A minibinder for the NADH-flavin reductase of Listeria grayi

The starting design is a 76-residue minibinder that lays its second strand alongside a strand of the Listeria grayi NADH-flavin reductase and rests its helix on the neighboring surface. All structures and binding changes here come from computational prediction rather than measurement.

Target sequence, possibly one domain of the protein: MIGDLESTEIIAEAAKEADGVIHLGFIHDWANMENSSRIDREVIQTIGDALVGTEKAFIVTSAIGQFPAGELKKETDAIDKSSLRGPSETTALTYQDKGVRVMIVRPAPSVHEDGHSGFIDGLFDLAKQNGRSYYAEGAYHWSAVHLADIATLYRLAIEKGEKGAAYHGVAESDIPLKSIAEKIGESLGLPVEATADEEAPGKFTWLAKFTLRNVWGDNELTKAALGWEPTHLGLLEDLEQRK

Starting binder: VSEDEKEFVLVFPEPTEDDYKFVLYDQDTGDLATARVERMDDGTVITVTTKDKDPENVKKMVKFIALIFGAKVVER

Predicted structure:
């Protein structure tokens, strides 16, 4: 039970006995955003407190979507501290001054394998429901990373990540949402159509908060810092493997 | 391992130099998994213990741990 005393004690004891802790947030795809920001911070504090003074690795998973919309974001750019996971990053980073090798990993919005990603699956479902594959006329951009490539990033961060650093789990910085919509339409045999930004919420439902903005980041500082080199399929090619 | 816990063994094709234990917390389900890395004569074994009862969540977590450490999953 998240947030109760017994769960807190179990998490703390496990963290104390561990050589490192990985807090994950994308195994259930980014489309599942039901976990409360407060509960996430309480867990981060529980783990962080258990690791004080040990210098053990503590990786906290965030997301590229925690930046303000706009230009391509670097690892060192300011996040939106009022975003869903922004308070979690802030809380986690307080532990770097308390003897914890805390690190932030920010995955791309599409973490994909075998032609599937949580957000991409949602877009496929909407295209089937709409009878068309839509993209917003405002011309927005996402990023992507293959599951195997981001797993390697976590390993490299464990091995040689620097206390207080943020790392971008991004293999492809710029994938236009139009290109994703085109691949979906091609896959489903459906027409592809631009929709005015004002009409997009009706087409995208819960995904509108992601399809009406850029959700993208750069990876050059991460690659340089960790020697991380993505080698797996890009998103659009991977979507051709979709069954 | 209690009645509510699952145990999986991940086997590396080659030995590693490190013996260690990692805790993984999945913020979407609130579930905790422990990955214990043990060096053996013929390879490295990673034992994953979790109370998550959803088979798909367990598969995803074990697969991701295997990908992190470069291991193949051998369920037992």
């Amino acid at each position: 039970m998240i947030g109760d005393l017994e769960s807190t004690e179990i998490i703390a004891e496990a963290a104390k006995e561990a050589d490192g802790v990985i807090h994950l947030g994308f195994i259930h795809d980014w489309a599942n955003m039901e976990n409360s920001s407060r509960i996430d911070r309480e867990v981060i504090q529980t783990i962080g407190d258990a690791l004080v003074g040990t210098e053990k690795a503590f990786i906290v998973t965030s997301a590229i979507g925690q930046f303000p919309a706009g230009e391509l974001k670097k690892e060192t750019d300011a996040i939106d501290k009022s975003s869903l996971r922004g308070p979690s990053e802030t809380t986690a980073l307080t532990y770097q001054d308390k003897g914890v090798r805390v690190m932030i990993v920010r995955p791309a919005p599409s973490v994909h394998e075998d032609g599937h990603s949580g957000f991409i699956d949602g877009l496929f479902d909407l295209a089937k429901q709409n009878g068309r594959s839509y993209y917003a006329e405002g011309a927005y951009h996402w990023s992507a990373v293959h599951l195997a490539d981001i797993a390697t990033l976590y390993r490299l961060a464990i091995e040689k990540g620097e206390k207080g650093a943020a790392y971008h789990g991004v293999a492809e910085s710029d994938i236009p949402l139009k290109s994703i919509a085109e691949k979906i339409g091609e896959s489903l045999g459906l027409p592809v159509e631009a929709t005015a930004d004002e009409e997009a919420p009706g087409k995208f439902t819960w995904l509108a908060k992601f399809t009406l903005r850029n959700v993208w980041g750069d990876n050059e500082l991460t690659k340089a810092a960790l020697g991380w080199e993505p080698t797996h399929l890009g998103l659009l090619e991977d979507l051709e493997q979709r069954k | 391992v209690s009645e509510d816990e699952k145990e999986f063994v991940l086997v590396f094709p080659e030995p590693t130099e490190d013996d260690y234990k990692f805790v993984l917390y999945d913020q979407d389900t609130g579930d905790l998994a422990t990955a214990r890395v043990e060096r053996m004569d013929d390879g490295t074994v990673i034992t994953v213990t979790t109370k998550d009862k959803d088979p798909e969540n367990v598969k995803k977590m074990v697969k991701f741990i295997a990908l992190i450490f470069g291991a193949k999953v051998v369920e037992r």

Binder residues K21 to Q27 form a ladder of backbone hydrogen bonds with target D19 to L24. On one face, the binder's V23 and Y25 reach the target helix bearing I11 and A14. On the other, binder F22 and L24 join F64, L67 and I68 from the helix to cover a largely nonpolar target patch that includes I22, L24, L147, A151, Y154 and I158. This design is the first lead.

1. The pair F22→A and I68→N is computed to be unfavorable. Alanine only grazes target G20 and I158, which the ring covered, while asparagine hydrogen bonds to the backbone of target R155 but loses Y154. Both substitutions strip hydrophobic bulk from the same patch, a likely reason for the loss.

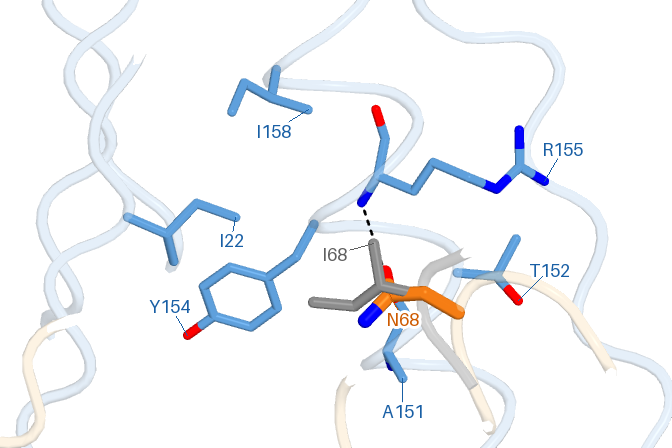
Binder I68→N near target A151, Y154 and R155, with the old side chain gray, the new one orange and target residues blue. Here and below, any dashes link polar atoms that lie close in one sampled model; the discussion ignores those that don't recur across predictions.

2. With F22→Y, N57→H and K60→E, predicted affinity is essentially unchanged, and the starting design stays. Tyrosine lies against target G20 and I158 just as phenylalanine does, so there seems to be room for the hydroxyl. The two helix positions make no lasting contact before or after.

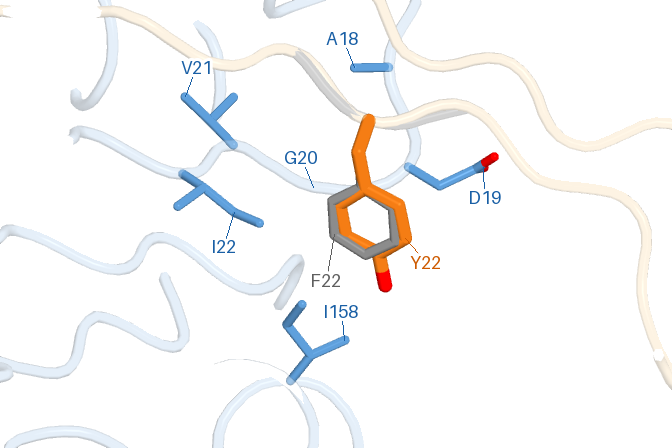
Binder F22→Y beside target G20, I22 and I158.

3. Predicted affinity decreases sharply for F22→L, T29→F and F64→L. This mutant cannot be placed reliably on the target, so there are no new contacts to read. T29 had no steady partner, but binder F22 and F64 both covered the nonpolar patch, and shrinking them together may undermine it.

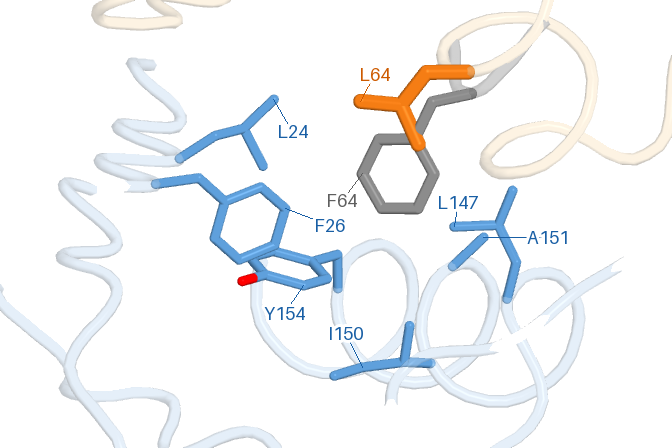
Binder F64→L with target L24, F26, L147, A151 and Y154.

4. Combining V23→L and I68→M is computed to be strongly favorable, and this mutant becomes the current lead. Leucine keeps the strand pairing and trades target A18 for A15. Methionine gives up a backbone hydrogen bond to target R155 but reaches I22 while still touching A151, Y154 and R155. Elsewhere, binder Y20 gains a hydrogen bond to target E159, and K21 gains backbone pairing with target G20 as its salt bridge to E17 disappears. Longer side chains without beta branching may fill these sites better, though their contributions cannot be separated here.

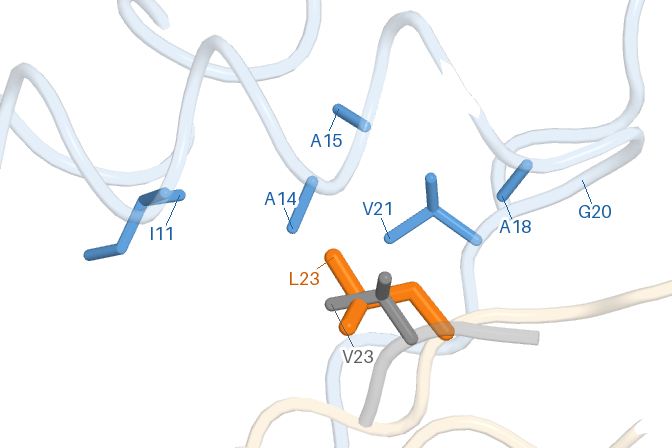
Binder V23→L among target A14, A15, A18 and V21.

5. The K21→N, D26→E and Q27→E mutant is computed to be neutral and is not kept. E27 forms a salt bridge with target R85 but also sits close to the like-charged D40, so attraction and repulsion may cancel. N21 retains backbone bonding to target D19, though not G20, and E26 stays peripheral.

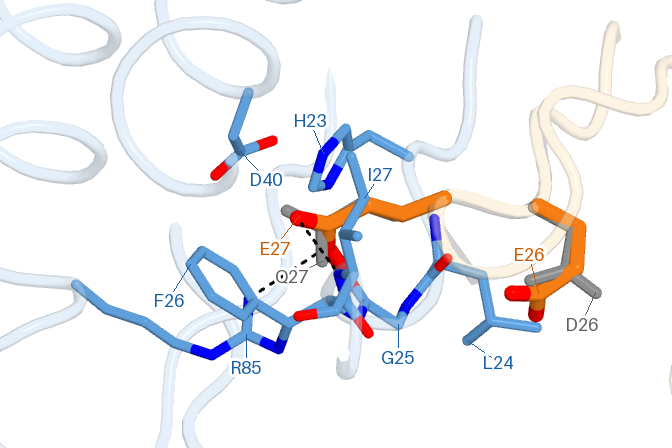
Binder Q27→E and D26→E near target H23, G25, D40 and R85.

6. Making L23→V, Q27→V and M68→I together causes a large decrease in predicted affinity. The two reversions give up target A15 and the methionine's reach to I22, and binder Y20 lets go of target E159. V27 holds the backbone pairing but loses target H28. Undoing the earlier gain probably accounts for much of the drop.

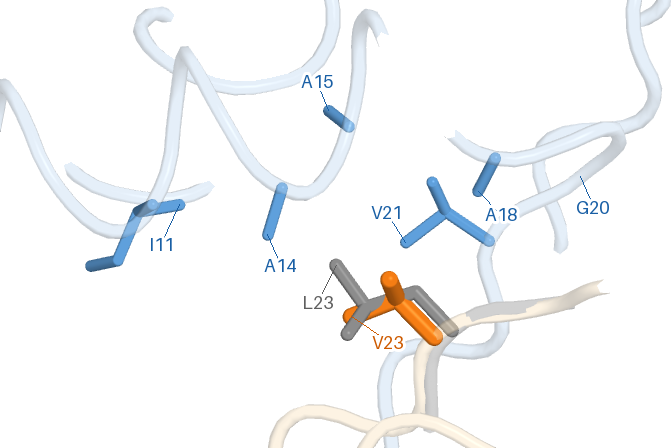
Binder L23→V beside target A14, A15, A18 and V21.

7. K21→R, L23→Y and Q27→Y are computed to be unfavorable. Arginine preserves the lysine's backbone bonds. Y23 hydrogen bonds to target E17 but leaves A15 and V21, while Y27 moves toward target I39 and loses both H23 and the backbone pairing with L24. The rings may be too bulky to sit close along the target strand.

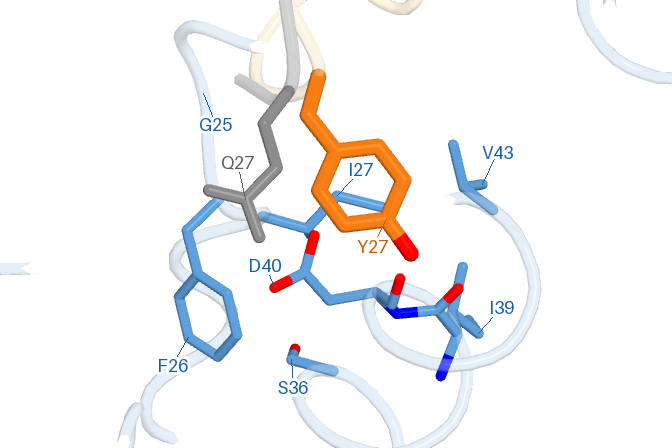
Binder Q27→Y with target G25, I39 and D40.

8. Predicted affinity hardly moves with L24→I and L32→V, and the current lead stands. Isoleucine meets the same target residues, I22 and L24, while the shorter V32, on the binder's third strand, no longer reaches target I11. That contact seems dispensable, although a new hydrogen bond from binder D28 to the target F26 backbone could compensate.

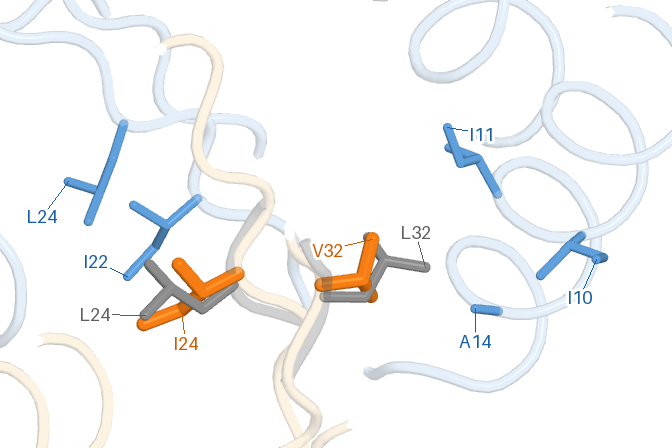
Binder L24→I and L32→V near target I11, I22 and L24.

9. For L23→F with F69→L, predicted affinity decreases steeply. F23 adds target I11 and I47 to its neighbors, but L69 only skims target R155, and the bonds from binder Y20 and K21 to target E159 and G20 disappear. The larger ring may displace the start of the strand, or the lost cover over R155 may matter.

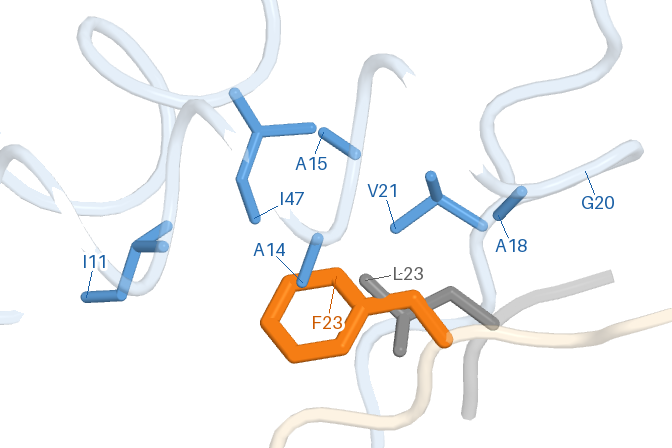
Binder L23→F among target I11, A14, A15, V21 and I47.

10. The K21→A and F22→I pair is computed to be highly unfavorable. The binder slips along the target strand, so that A21 takes the backbone partners, target G20 and I22, that belonged to binder L23. The new isoleucine misses target I158, binder Y20 loses its contacts, and binder D18 lands near the like-charged target D19. The original side chains may help set the strand register.

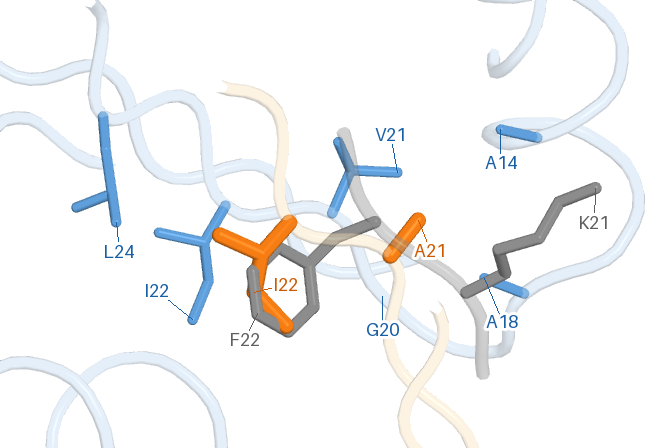
Binder K21→A and F22→I near target A14, G20, I22 and L24, with the old binder superimposed on the new pose.

11. A large decrease in predicted affinity follows Y20→I, F64→I and L67→F. I20 cannot make the tyrosine's hydrogen bond to target E159. I64 picks up target I27 but withdraws from L24, A151 and Y154, whereas F67 keeps the leucine's partners. Plausibly, both the strand end and the center of the patch are loosened.

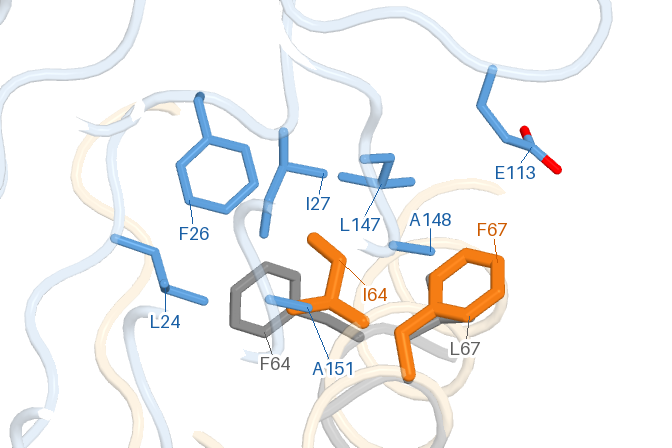
Binder F64→I and L67→F over target L24, F26, I27, L147, A148 and A151.

12. Together, F12→Y, Y20→M and F64→M decrease predicted affinity. M20 loses target E159 and scarcely meets D19, while M64 retains target L24, A151 and Y154 but drops F26 and L147. Binder position 12 was marginal already. Methionine may lack the breadth of the rings it replaces, though positions 20 and 64 again change together.

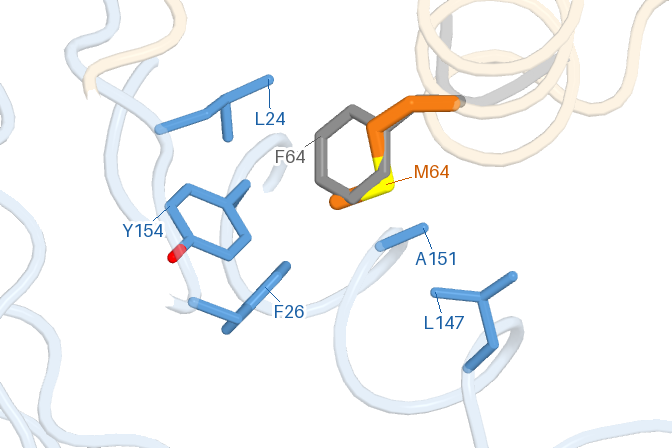
Binder F64→M against target L24, F26, L147, A151 and Y154.

13. The Y20→R, L23→V and M68→I mutant is computed to be unfavorable. Arginine might be expected to suit target D19 and E159, yet it forms a salt bridge with neither. The reversions again cost their side-chain contacts with target A15 and I22, so lost hydrogen bonding and looser packing could both contribute.

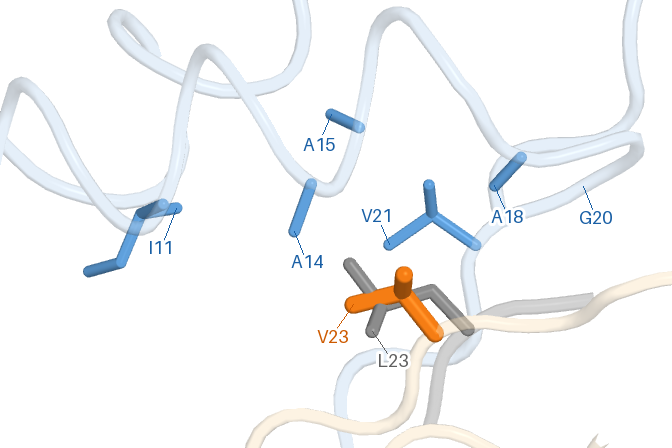
Binder L23→V facing target A14, A15, A18 and V21.

14. With T16→V, Q27→M and V73→I, predicted affinity increases, and all three pass into the current lead. M27 keeps the backbone pairing and target H23 and D40, and exchanges H28 for contacts with L24, G25 and R85. Binder D26 and D28 gain hydrogen bonds to target H28 and the F26 backbone, respectively. V16 remains at the fringe and I73 has no steady partner. A flexible, uncharged chain fitting beside target D40 and R85 is thus a plausible explanation, but it is not tested alone.

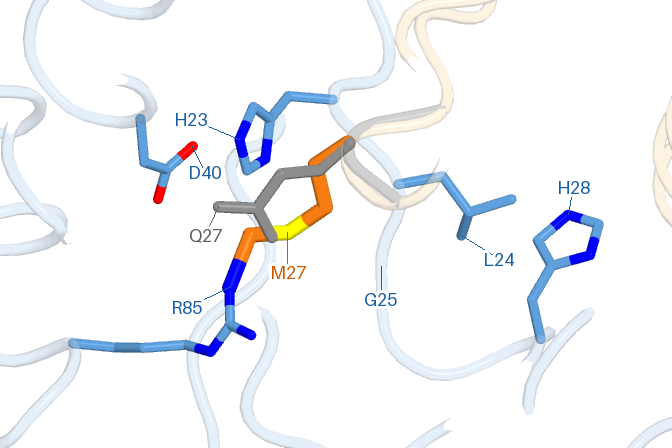
Binder Q27→M among target H23, L24, G25, H28, D40 and R85.

15. V11→E, E14→L and L23→V leave predicted affinity about level with the current lead and are not adopted. The first two make no steady target contact. V23 loses target A15 but keeps A14, V21 and the strand pairing, suggesting that valine suffices in this background.

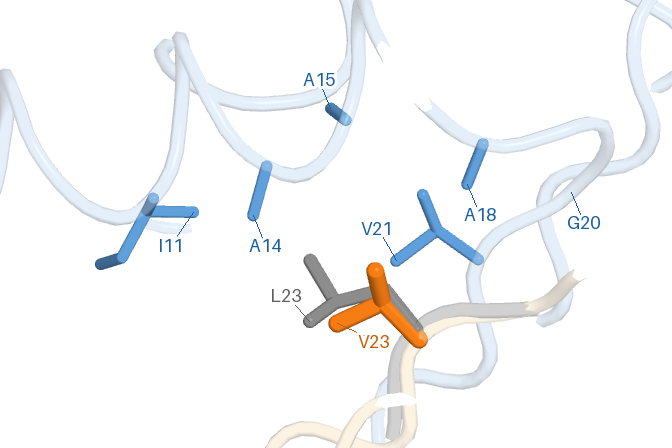
Binder L23→V next to target A14, A15 and V21.

16. Pairing L23→V with K60→R is computed to be neutral, so the current lead stays. Valine again gives up target A15, and arginine leaves the lysine's contact with target H28 to brush F26. Binder M68 is present in both neutral valine reversions, hinting that it matters more than L23.

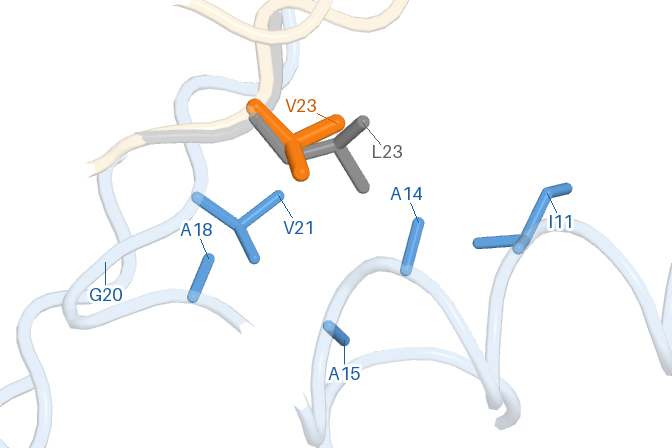
Binder L23→V with target I11, A14, A15 and V21.

17. There is no appreciable change in predicted affinity with S2→R and P15→K, and neither is kept. Both loop positions lack stable target contacts before and after. A salt bridge appears between binder E14 and target R155 without evident benefit, perhaps because water competes for such charges.

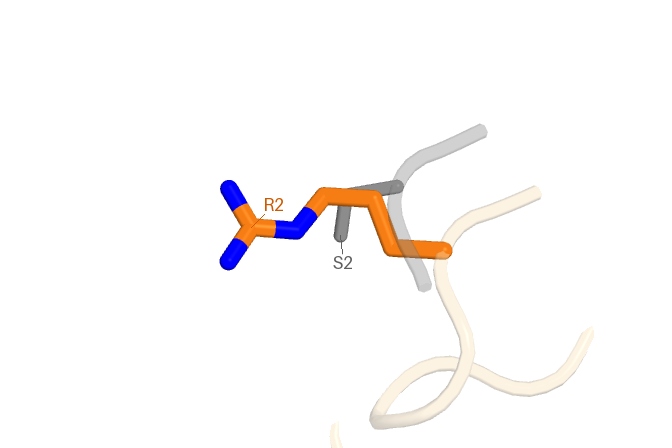
Binder S2→R, with no target residue near enough to be drawn.

18. The S2→R, L32→M and R36→T mutant is computed to be about equivalent to the current lead, which is retained. M32 keeps target I11 and extends to A14, while the other two positions have no steady partners. Binder Y25 and M27 lose packing against target H23 and L24, respectively, which may offset any gain.

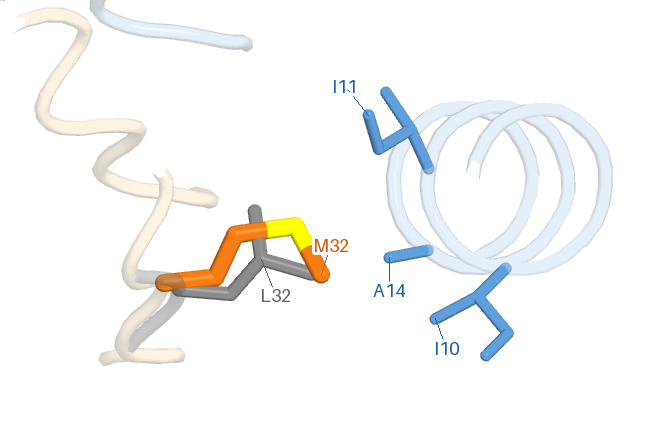
Binder L32→M beside target I10, I11 and A14.

The best design overall is mutant 14, carrying T16→V, V23→L, Q27→M, I68→M and V73→I. Its interface is modelled with confidence, and its predicted affinity is much higher than that of the start.

Final binder: VSEDEKEFVLVFPEPVEDDYKFLLYDMDTGDLATARVERMDDGTVITVTTKDKDPENVKKMVKFIALMFGAKIVER

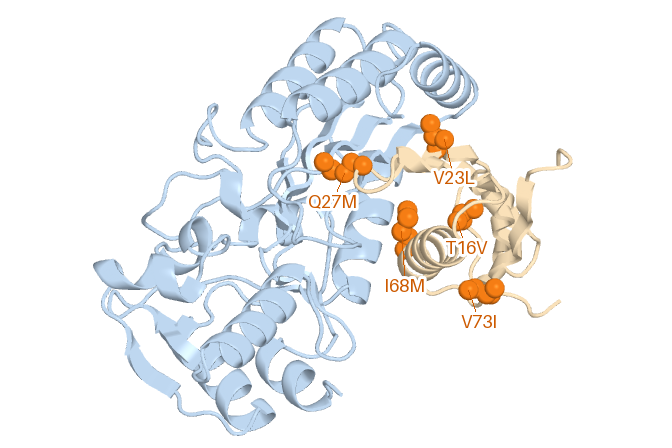
The final complex, with the target pale blue, the binder pale orange and side chains that differ from the start as orange spheres.

The predictions favor a binder whose residues 21 to 27 pair in register with target D19 to L24, with hydrophobic side chains on both faces. Along that binder strand, they favor tyrosine at 20 to reach target E159, phenylalanine or tyrosine at 22 against target I158, leucine or valine at 23, and leucine or isoleucine at 24. Binder Y25 is well embedded but never varied. At 27, methionine accompanies a gain and glutamate appears tolerated. On the binder helix, the preferred combination is a broad F64 over target L24, L147, A151 and Y154, with a long, flexible M68 reaching target I22.

The models disfavor mutants that remove the rings at binder 20, 22 or 64, put a ring at 23, or shorten 68 to isoleucine or asparagine, and changes away from the interface appear to offer little. Because every mutant combines substitutions, these preferences for individual positions remain inferences.